Interviewer: The target is a DUF5655 domain-containing protein from Bacteroidota, possibly just one domain of it: MDYIAENPRIAHFFAGKSDITKSLFNHFIAEYYKIGHLHLVPTKTMIALATTGDDGPRIAWVSQLGKNFVHVVFPFRQLYPDNLCFTKMGQVPGSNQYNHHFRMYNPEDVNAEVKKFMKLAYKELG

The starting nanobody, numbered sequentially along the chain, is: QVQLQESGGGLVQAGGSLRLSCAASGILISDSVLAWYRQTPGKQRERIAIIKASGETKYVDSVKGRFTISRDDAKNTMYLQMNSLIPEDTAVYYCNLWKRIRGPWLEFWGRGTQVTVSS

Modelled complex:
Amino acid sequence: MDYIAENPRIAHFFAGKSDITKSLFNHFIAEYYKIGHLHLVPTKTMIALATTGDDGPRIAWVSQLGKNFVHVVFPFRQLYPDNLCFTKMGQVPGSNQYNHHFRMYNPEDVNAEVKKFMKLAYKELG
Amino acid sequence: QVQLQESGGGLVQAGGSLRLSCAASGILISDSVLAWYRQTPGKQRERIAIIKASGETKYVDSVKGRFTISRDDAKNTMYLQMNSLIPEDTAVYYCNLWKRIRGPWLEFWGRGTQVTVSS
């Protein structure tokens, strides 16, 4: 499925990006659609994943599209430090938001642990 | 002042073993989540092993069965036993500590120690 072509509002984020990066994005979104419906909402610098429409809760952010990777942030309301998949975690100052950073280089990086956190974000933030 | 100090890195031949230590000062490791990360040049550092306060451990597939993370809360030290080393294990290894103290989570890092595996 080509979610970039199906969502022309986000197409500009992919200008000049490699086929590898586009394929990783589409794979991540395909895996998320197995969990539930998403709305891909453009912001100034990022693609927000929302559950109940463009103005609905944000459960994840595609924050960077790299040369050969996709970087995703899960804005959980608590820290989940007992994980292998988040290379960076941190509290947003003055808030209860704890950003958990996942960088996807290969389709198999969306493994059982990552899917658990994708489901958790859908349930807890959505 | 909190410090995490790694030791035990160095040069080793493929198939060999090393034991890394991470000694904490200025904070007790009890009730913490401890982790080892590694980083190769040009790549983002990766989390390779964790040990919870309960003693429960998790490993990435690339090190499972070869590396063992452990903690000794009485010595305030975490360890990484690295067996059957391969050249792909060459990296800077960092210890990482997360601890919750009366509300906020605090994160601390070591300075890193170089491990070089030659074939």

Designer: All structures here are computer models, and their effects on binding are predicted rather than measured.

Interviewer: What's the predicted verdict on the first step, K52E in the binder's CDR2?

Designer: Unfavorable, with far weaker binding expected, so the starting design remains the parent sequence. K52 packs against target D82 and forms a salt bridge with it. Glutamate reverses the charge and probably repels that aspartate; the variant finds no reliable pose.

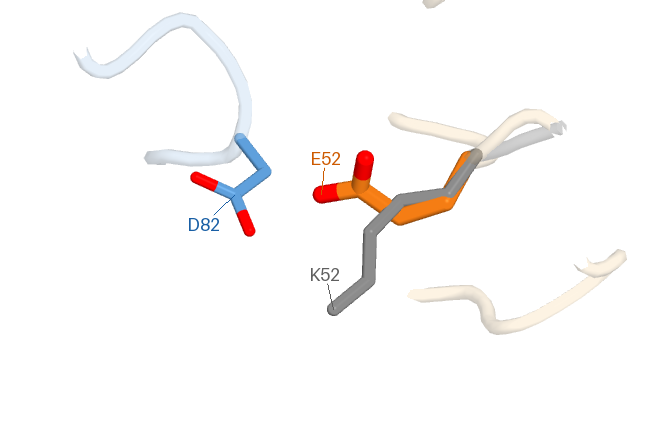
K52E beside target D82, overlaid on the earlier pose, with the old side chain gray, the new one orange and the target blue. Here and below, any dashes link polar atoms that lie close in one sampled model; the text counts only contacts that most of the models share.

Interviewer: Is the variant with W98F and P104I, both in CDR3, worth synthesizing for tighter binding?

Designer: Likely yes. Predicted binding improves, and both changes carry forward. The smaller F98 covers the same hydrophobic target residues as tryptophan: L79, P81 and M89. P104 only grazes target Q91, and I104 makes no lasting contact. These contacts don't explain the gain or show which change provides it.

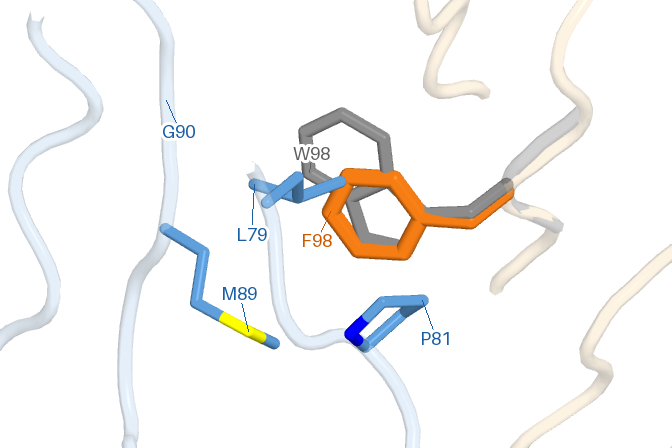
W98F with target L79, P81, M89 and G90.

Interviewer: Claim: K58Y, in CDR2, binds about as well as the parent sequence. True or false?

Designer: False; it is predicted to bind far worse. K58 rests against target L84, close to the like-charged target K116. Tyrosine removes that possible repulsion, yet no dependable pose emerges. Perhaps its rigid ring fits poorly where a flexible chain lay.

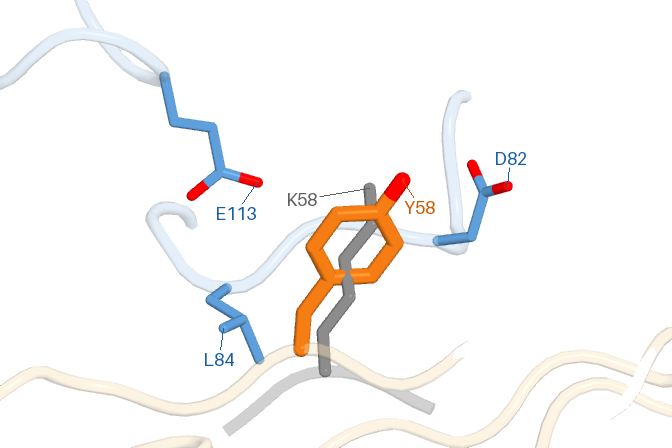
K58Y with target D82, L84 and E113.

Interviewer: Will L28I and D31N in CDR1, plus I50L in CDR2, let the binder engage more strongly?

Designer: Yes, in the prediction, and all three join the parent sequence. Positions 28 and 31 have no stable target contact before or after. L50 lies against target D82, N83 and L84, as isoleucine did, while the binder's framework Q44 gains a backbone hydrogen bond with target Y105. Leucine's branching may fit better, but no change is isolated.

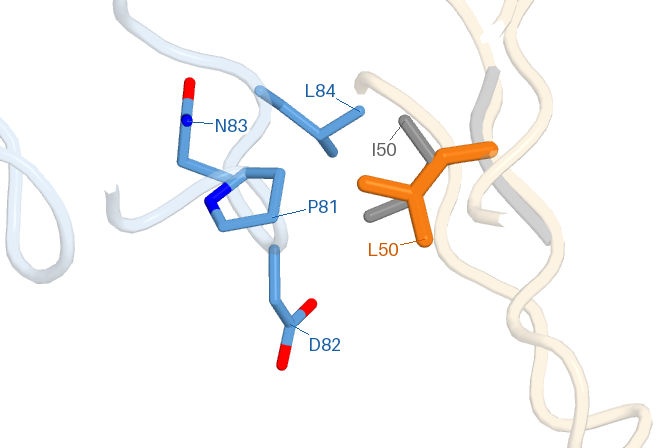
I50L with target P81, D82, N83 and L84.

Interviewer: K52N: keep or toss?

Designer: Keep; modelled binding improves. Asparagine replaces the salt bridge to target D82 with a hydrogen bond, and the binder's K58 gains a hydrogen bond to D82's backbone. The shorter side chain may make room for that lysine. This apparently outweighs the costs: binder E56 now lies near the like-charged D82, and Q44 loses its packing on target T87 and its bond to Y105.

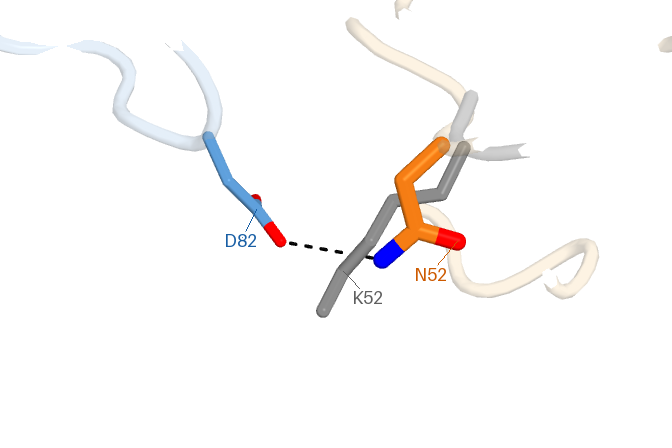
K52N beside target D82.

Interviewer: What's the verdict on N52F with F98Y?

Designer: Unfavorable: far weaker predicted binding, without a credible pose. Phenylalanine cannot make N52's hydrogen bond to target D82, and tyrosine brings a hydroxyl to the hydrophobic patch of target L79, P81 and M89. Either could be responsible.

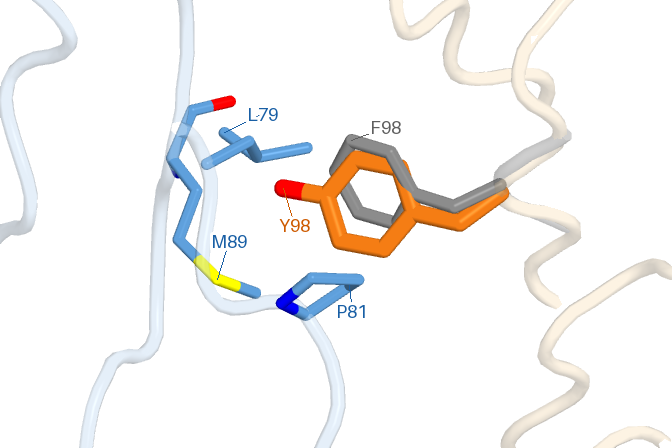
F98Y overlaid on the earlier pose, with target L79, P81 and M89.

Interviewer: Would N52G be worth making?

Designer: No, it is expected to bind worse. The hydrogen bond to target D82 disappears, and glycine makes no consistent contact in its place. Being small is apparently not enough here; the polar amide seems to matter.

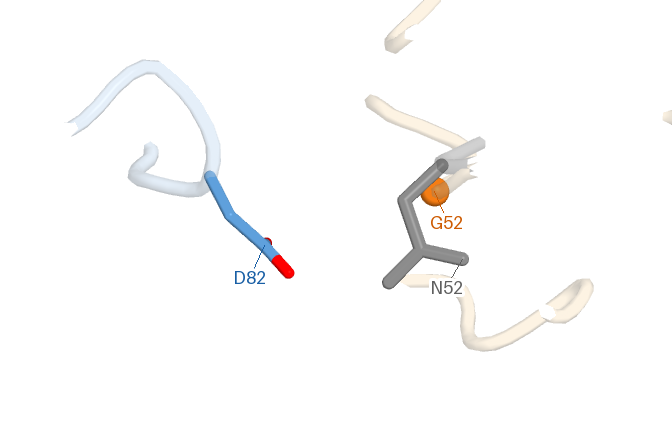
N52G beside target D82.

Interviewer: Suppose I say K58Y, on the current parent sequence, leaves binding about equal. True or false?

Designer: False; the prediction is again far worse. K58 now holds target D82 through both a salt bridge and a backbone hydrogen bond. Tyrosine loses both, keeping only the packing against target L84. Binder N52 gains packing on D82, but L50 and framework V60 lose theirs on L84, suggesting that the ring disturbs its neighbors.

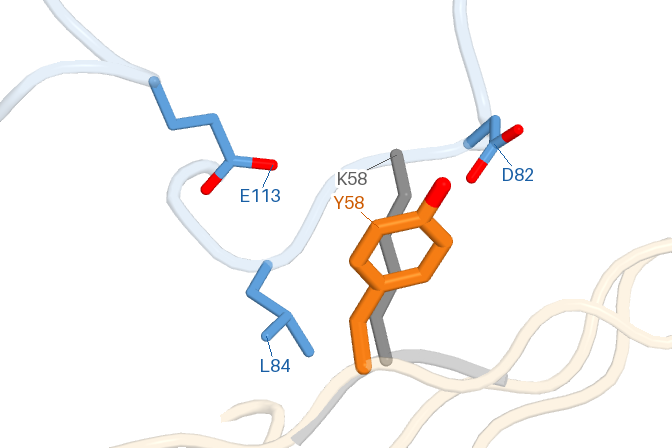
K58Y with target D82, L84 and E113.

Interviewer: Will V33L in CDR1, together with L50F, strengthen engagement?

Designer: No, computed binding is much weaker. V33 touches target P81, and leucine reaches D82 as well. F50 keeps target N83 and L84 but loses D82. Binder K58 gives up both its bonds to D82, and framework Y37 leaves target T87. Two larger side chains may crowd this target loop.

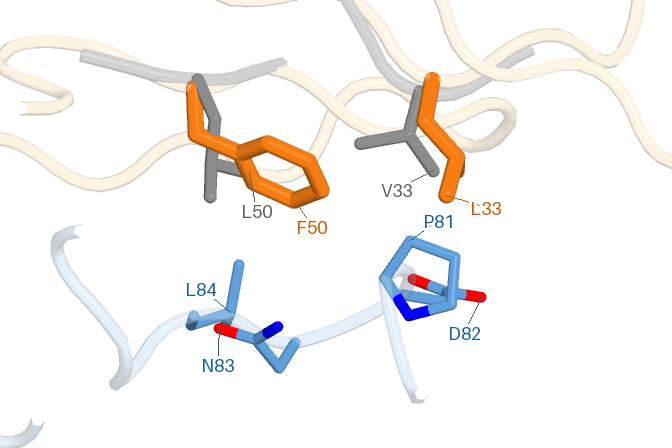
L50F and V33L with target P81, D82, N83 and L84, the old binder overlaid on the new pose.

Interviewer: And L50F alone: keep or toss?

Designer: Toss; predicted binding worsens, though less than with the pair. F50 retains leucine's contacts with target D82, N83 and L84, and binder Q44 regains packing on target T87. But K58 again loses both bonds to D82, so the ring probably hinders the lysine. The comparison suggests V33L adds a cost of its own.

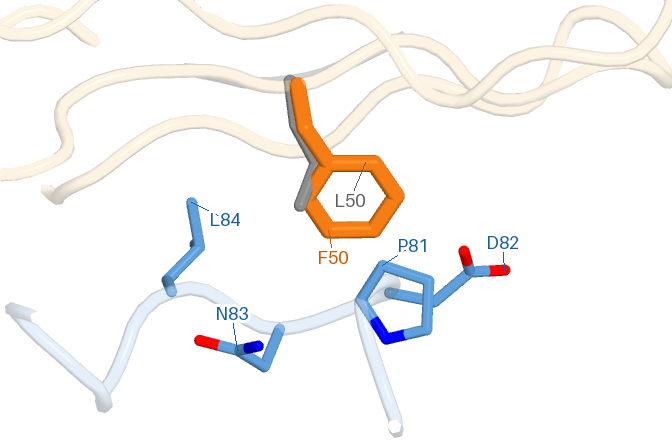
L50F with target P81, D82, N83 and L84.

Interviewer: How does V33L with F98I come out?

Designer: Unfavorably, with a large predicted loss. L33 again adds target D82 to its P81 contact, and binder Y37 again leaves target T87. I98 keeps P81 but loses target L79 and M89, which the phenyl ring covered. Both changes may contribute.

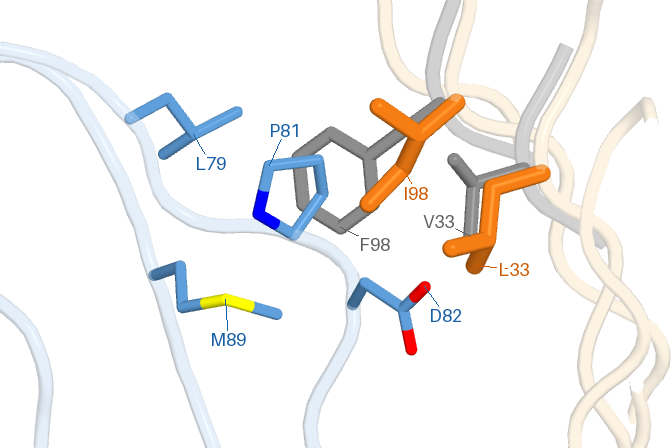
F98I and V33L with target L79, P81, D82 and M89.

Interviewer: Is F98L by itself worth synthesizing?

Designer: No, it is expected to bind far worse. Leucine still touches target L79 and P81 but misses M89, and binder Q44's renewed packing on target T87 doesn't compensate. Hydrophobicity alone seems insufficient; the patch probably needs a ring's reach and flat face.

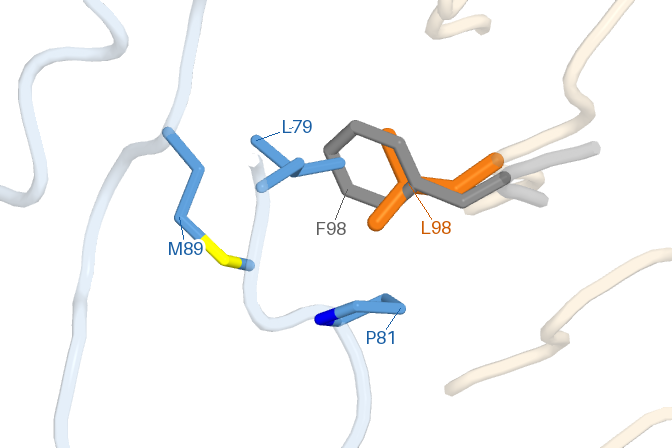
F98L with target L79, P81 and M89.

Interviewer: True or false: L50V, N52D and K58N together bind about like the parent sequence?

Designer: False; they are predicted to bind far worse, with no settled pose. All three original residues contact target D82. Valine offers less packing, aspartate brings a like charge, and asparagine cannot form K58's salt bridge. Their separate shares are unknown.

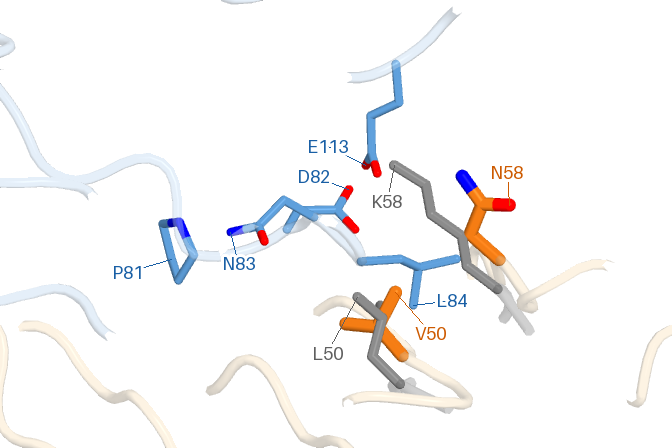
L50V and K58N with target P81, D82, N83, L84 and E113.

Interviewer: Will V33M, K58H and Y59F give stronger engagement?

Designer: No, far weaker in the model, and the pose is uncertain. Methionine lengthens the side chain at target P81, while histidine, shorter and mostly neutral, is unlikely to reproduce K58's bonds to target D82. Y59, in CDR2, only brushes target L84, making it a less obvious suspect.

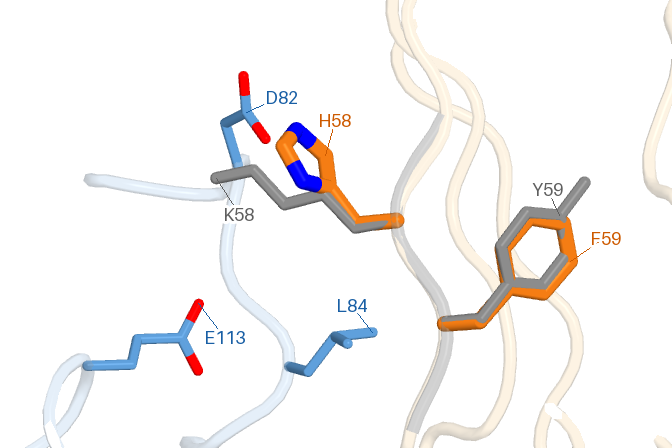
K58H and Y59F overlaid on the earlier pose, with target D82, L84 and E113.

Interviewer: L50Q with Y59W: keep or toss?

Designer: Toss; predicted binding falls sharply, and no convincing pose forms. Glutamine puts a polar group where leucine packed against target D82, N83 and L84. Tryptophan adds bulk beside binder K58, at a position that scarcely meets L84. Either might upset the fit.

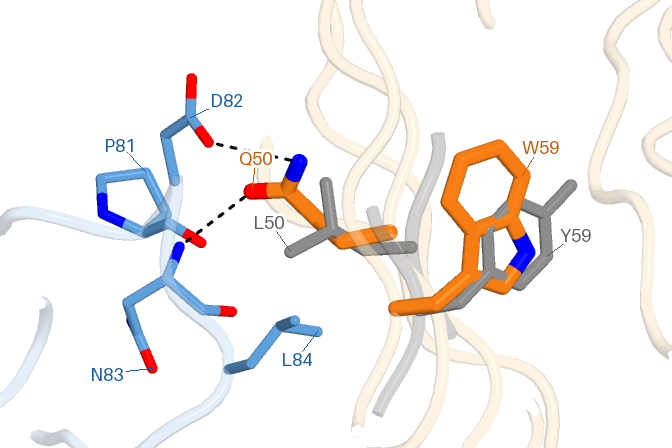
L50Q and Y59W with target P81, D82, N83 and L84.

Interviewer: What's the verdict on Y59I with F98W?

Designer: Indifferent: no real change is predicted, so the parent sequence stays. I59 skims target L84 as tyrosine did, and W98 covers target L79, P81 and M89 like phenylalanine. Both rings seem workable, which cautions against crediting W98F alone for the earlier gain.

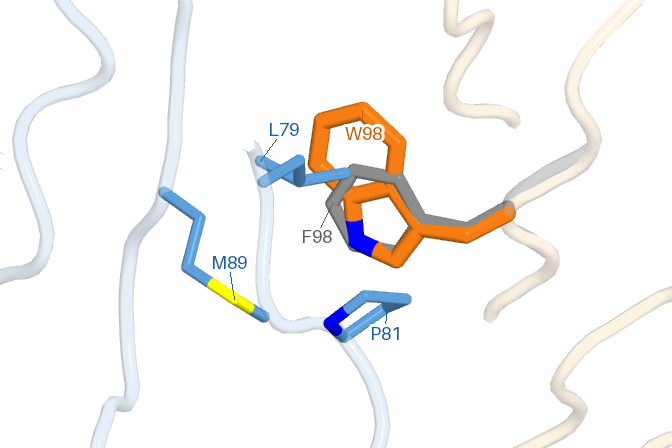
F98W with target L79, P81 and M89.

Interviewer: Is K58G worth making?

Designer: No, modelled binding is worse. Glycine loses both bonds to target D82 and hardly reaches L84, and binder V60 loses its L84 contact too. The penalty is smaller than tyrosine's, suggesting that misplaced bulk costs more here than a gap.

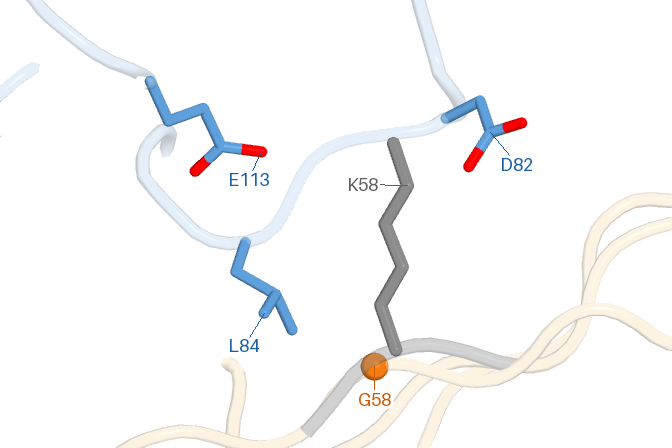
K58G with target D82, L84 and E113.

Interviewer: Which design comes out best overall?

Designer: The one carrying L28I, D31N, I50L, K52N, W98F and P104I. It has a confidently modelled interface and is predicted to bind far better than the start: QVQLQESGGGLVQAGGSLRLSCAASGIIISNSVLAWYRQTPGKQRERIALINASGETKYVDSVKGRFTISRDDAKNTMYLQMNSLIPEDTAVYYCNLFKRIRGIWLEFWGRGTQVTVSS

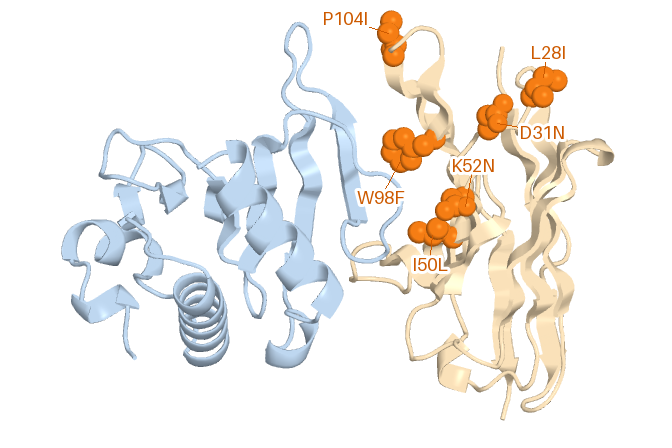
The final complex, with the target pale blue, the binder pale orange and side chains differing from the start as orange spheres.

Interviewer: So what does this target want from a binder?

Designer: The predictions favor a close fit around its loop from P81 to L84. For target D82, they prefer a neutral hydrogen-bonding asparagine at binder position 52 and lysine at 58, with leucine packing alongside at 50. For target L79, P81 and M89, they favor phenylalanine or tryptophan at binder 98, with W105 and a compact V33 nearby.

The binder's framework contributes too, though no step varies it: R47 bonds to the backbone of target P81 and N83, V60 meets L84, Y37 and Q44 meet T87, and Q44 also packs against R103.

The predictions argue against negative charge at binder 52, glycine at 52 or 58, rings at 50 or 58, leucine in place of the ring at 98, and probably extra bulk at 33.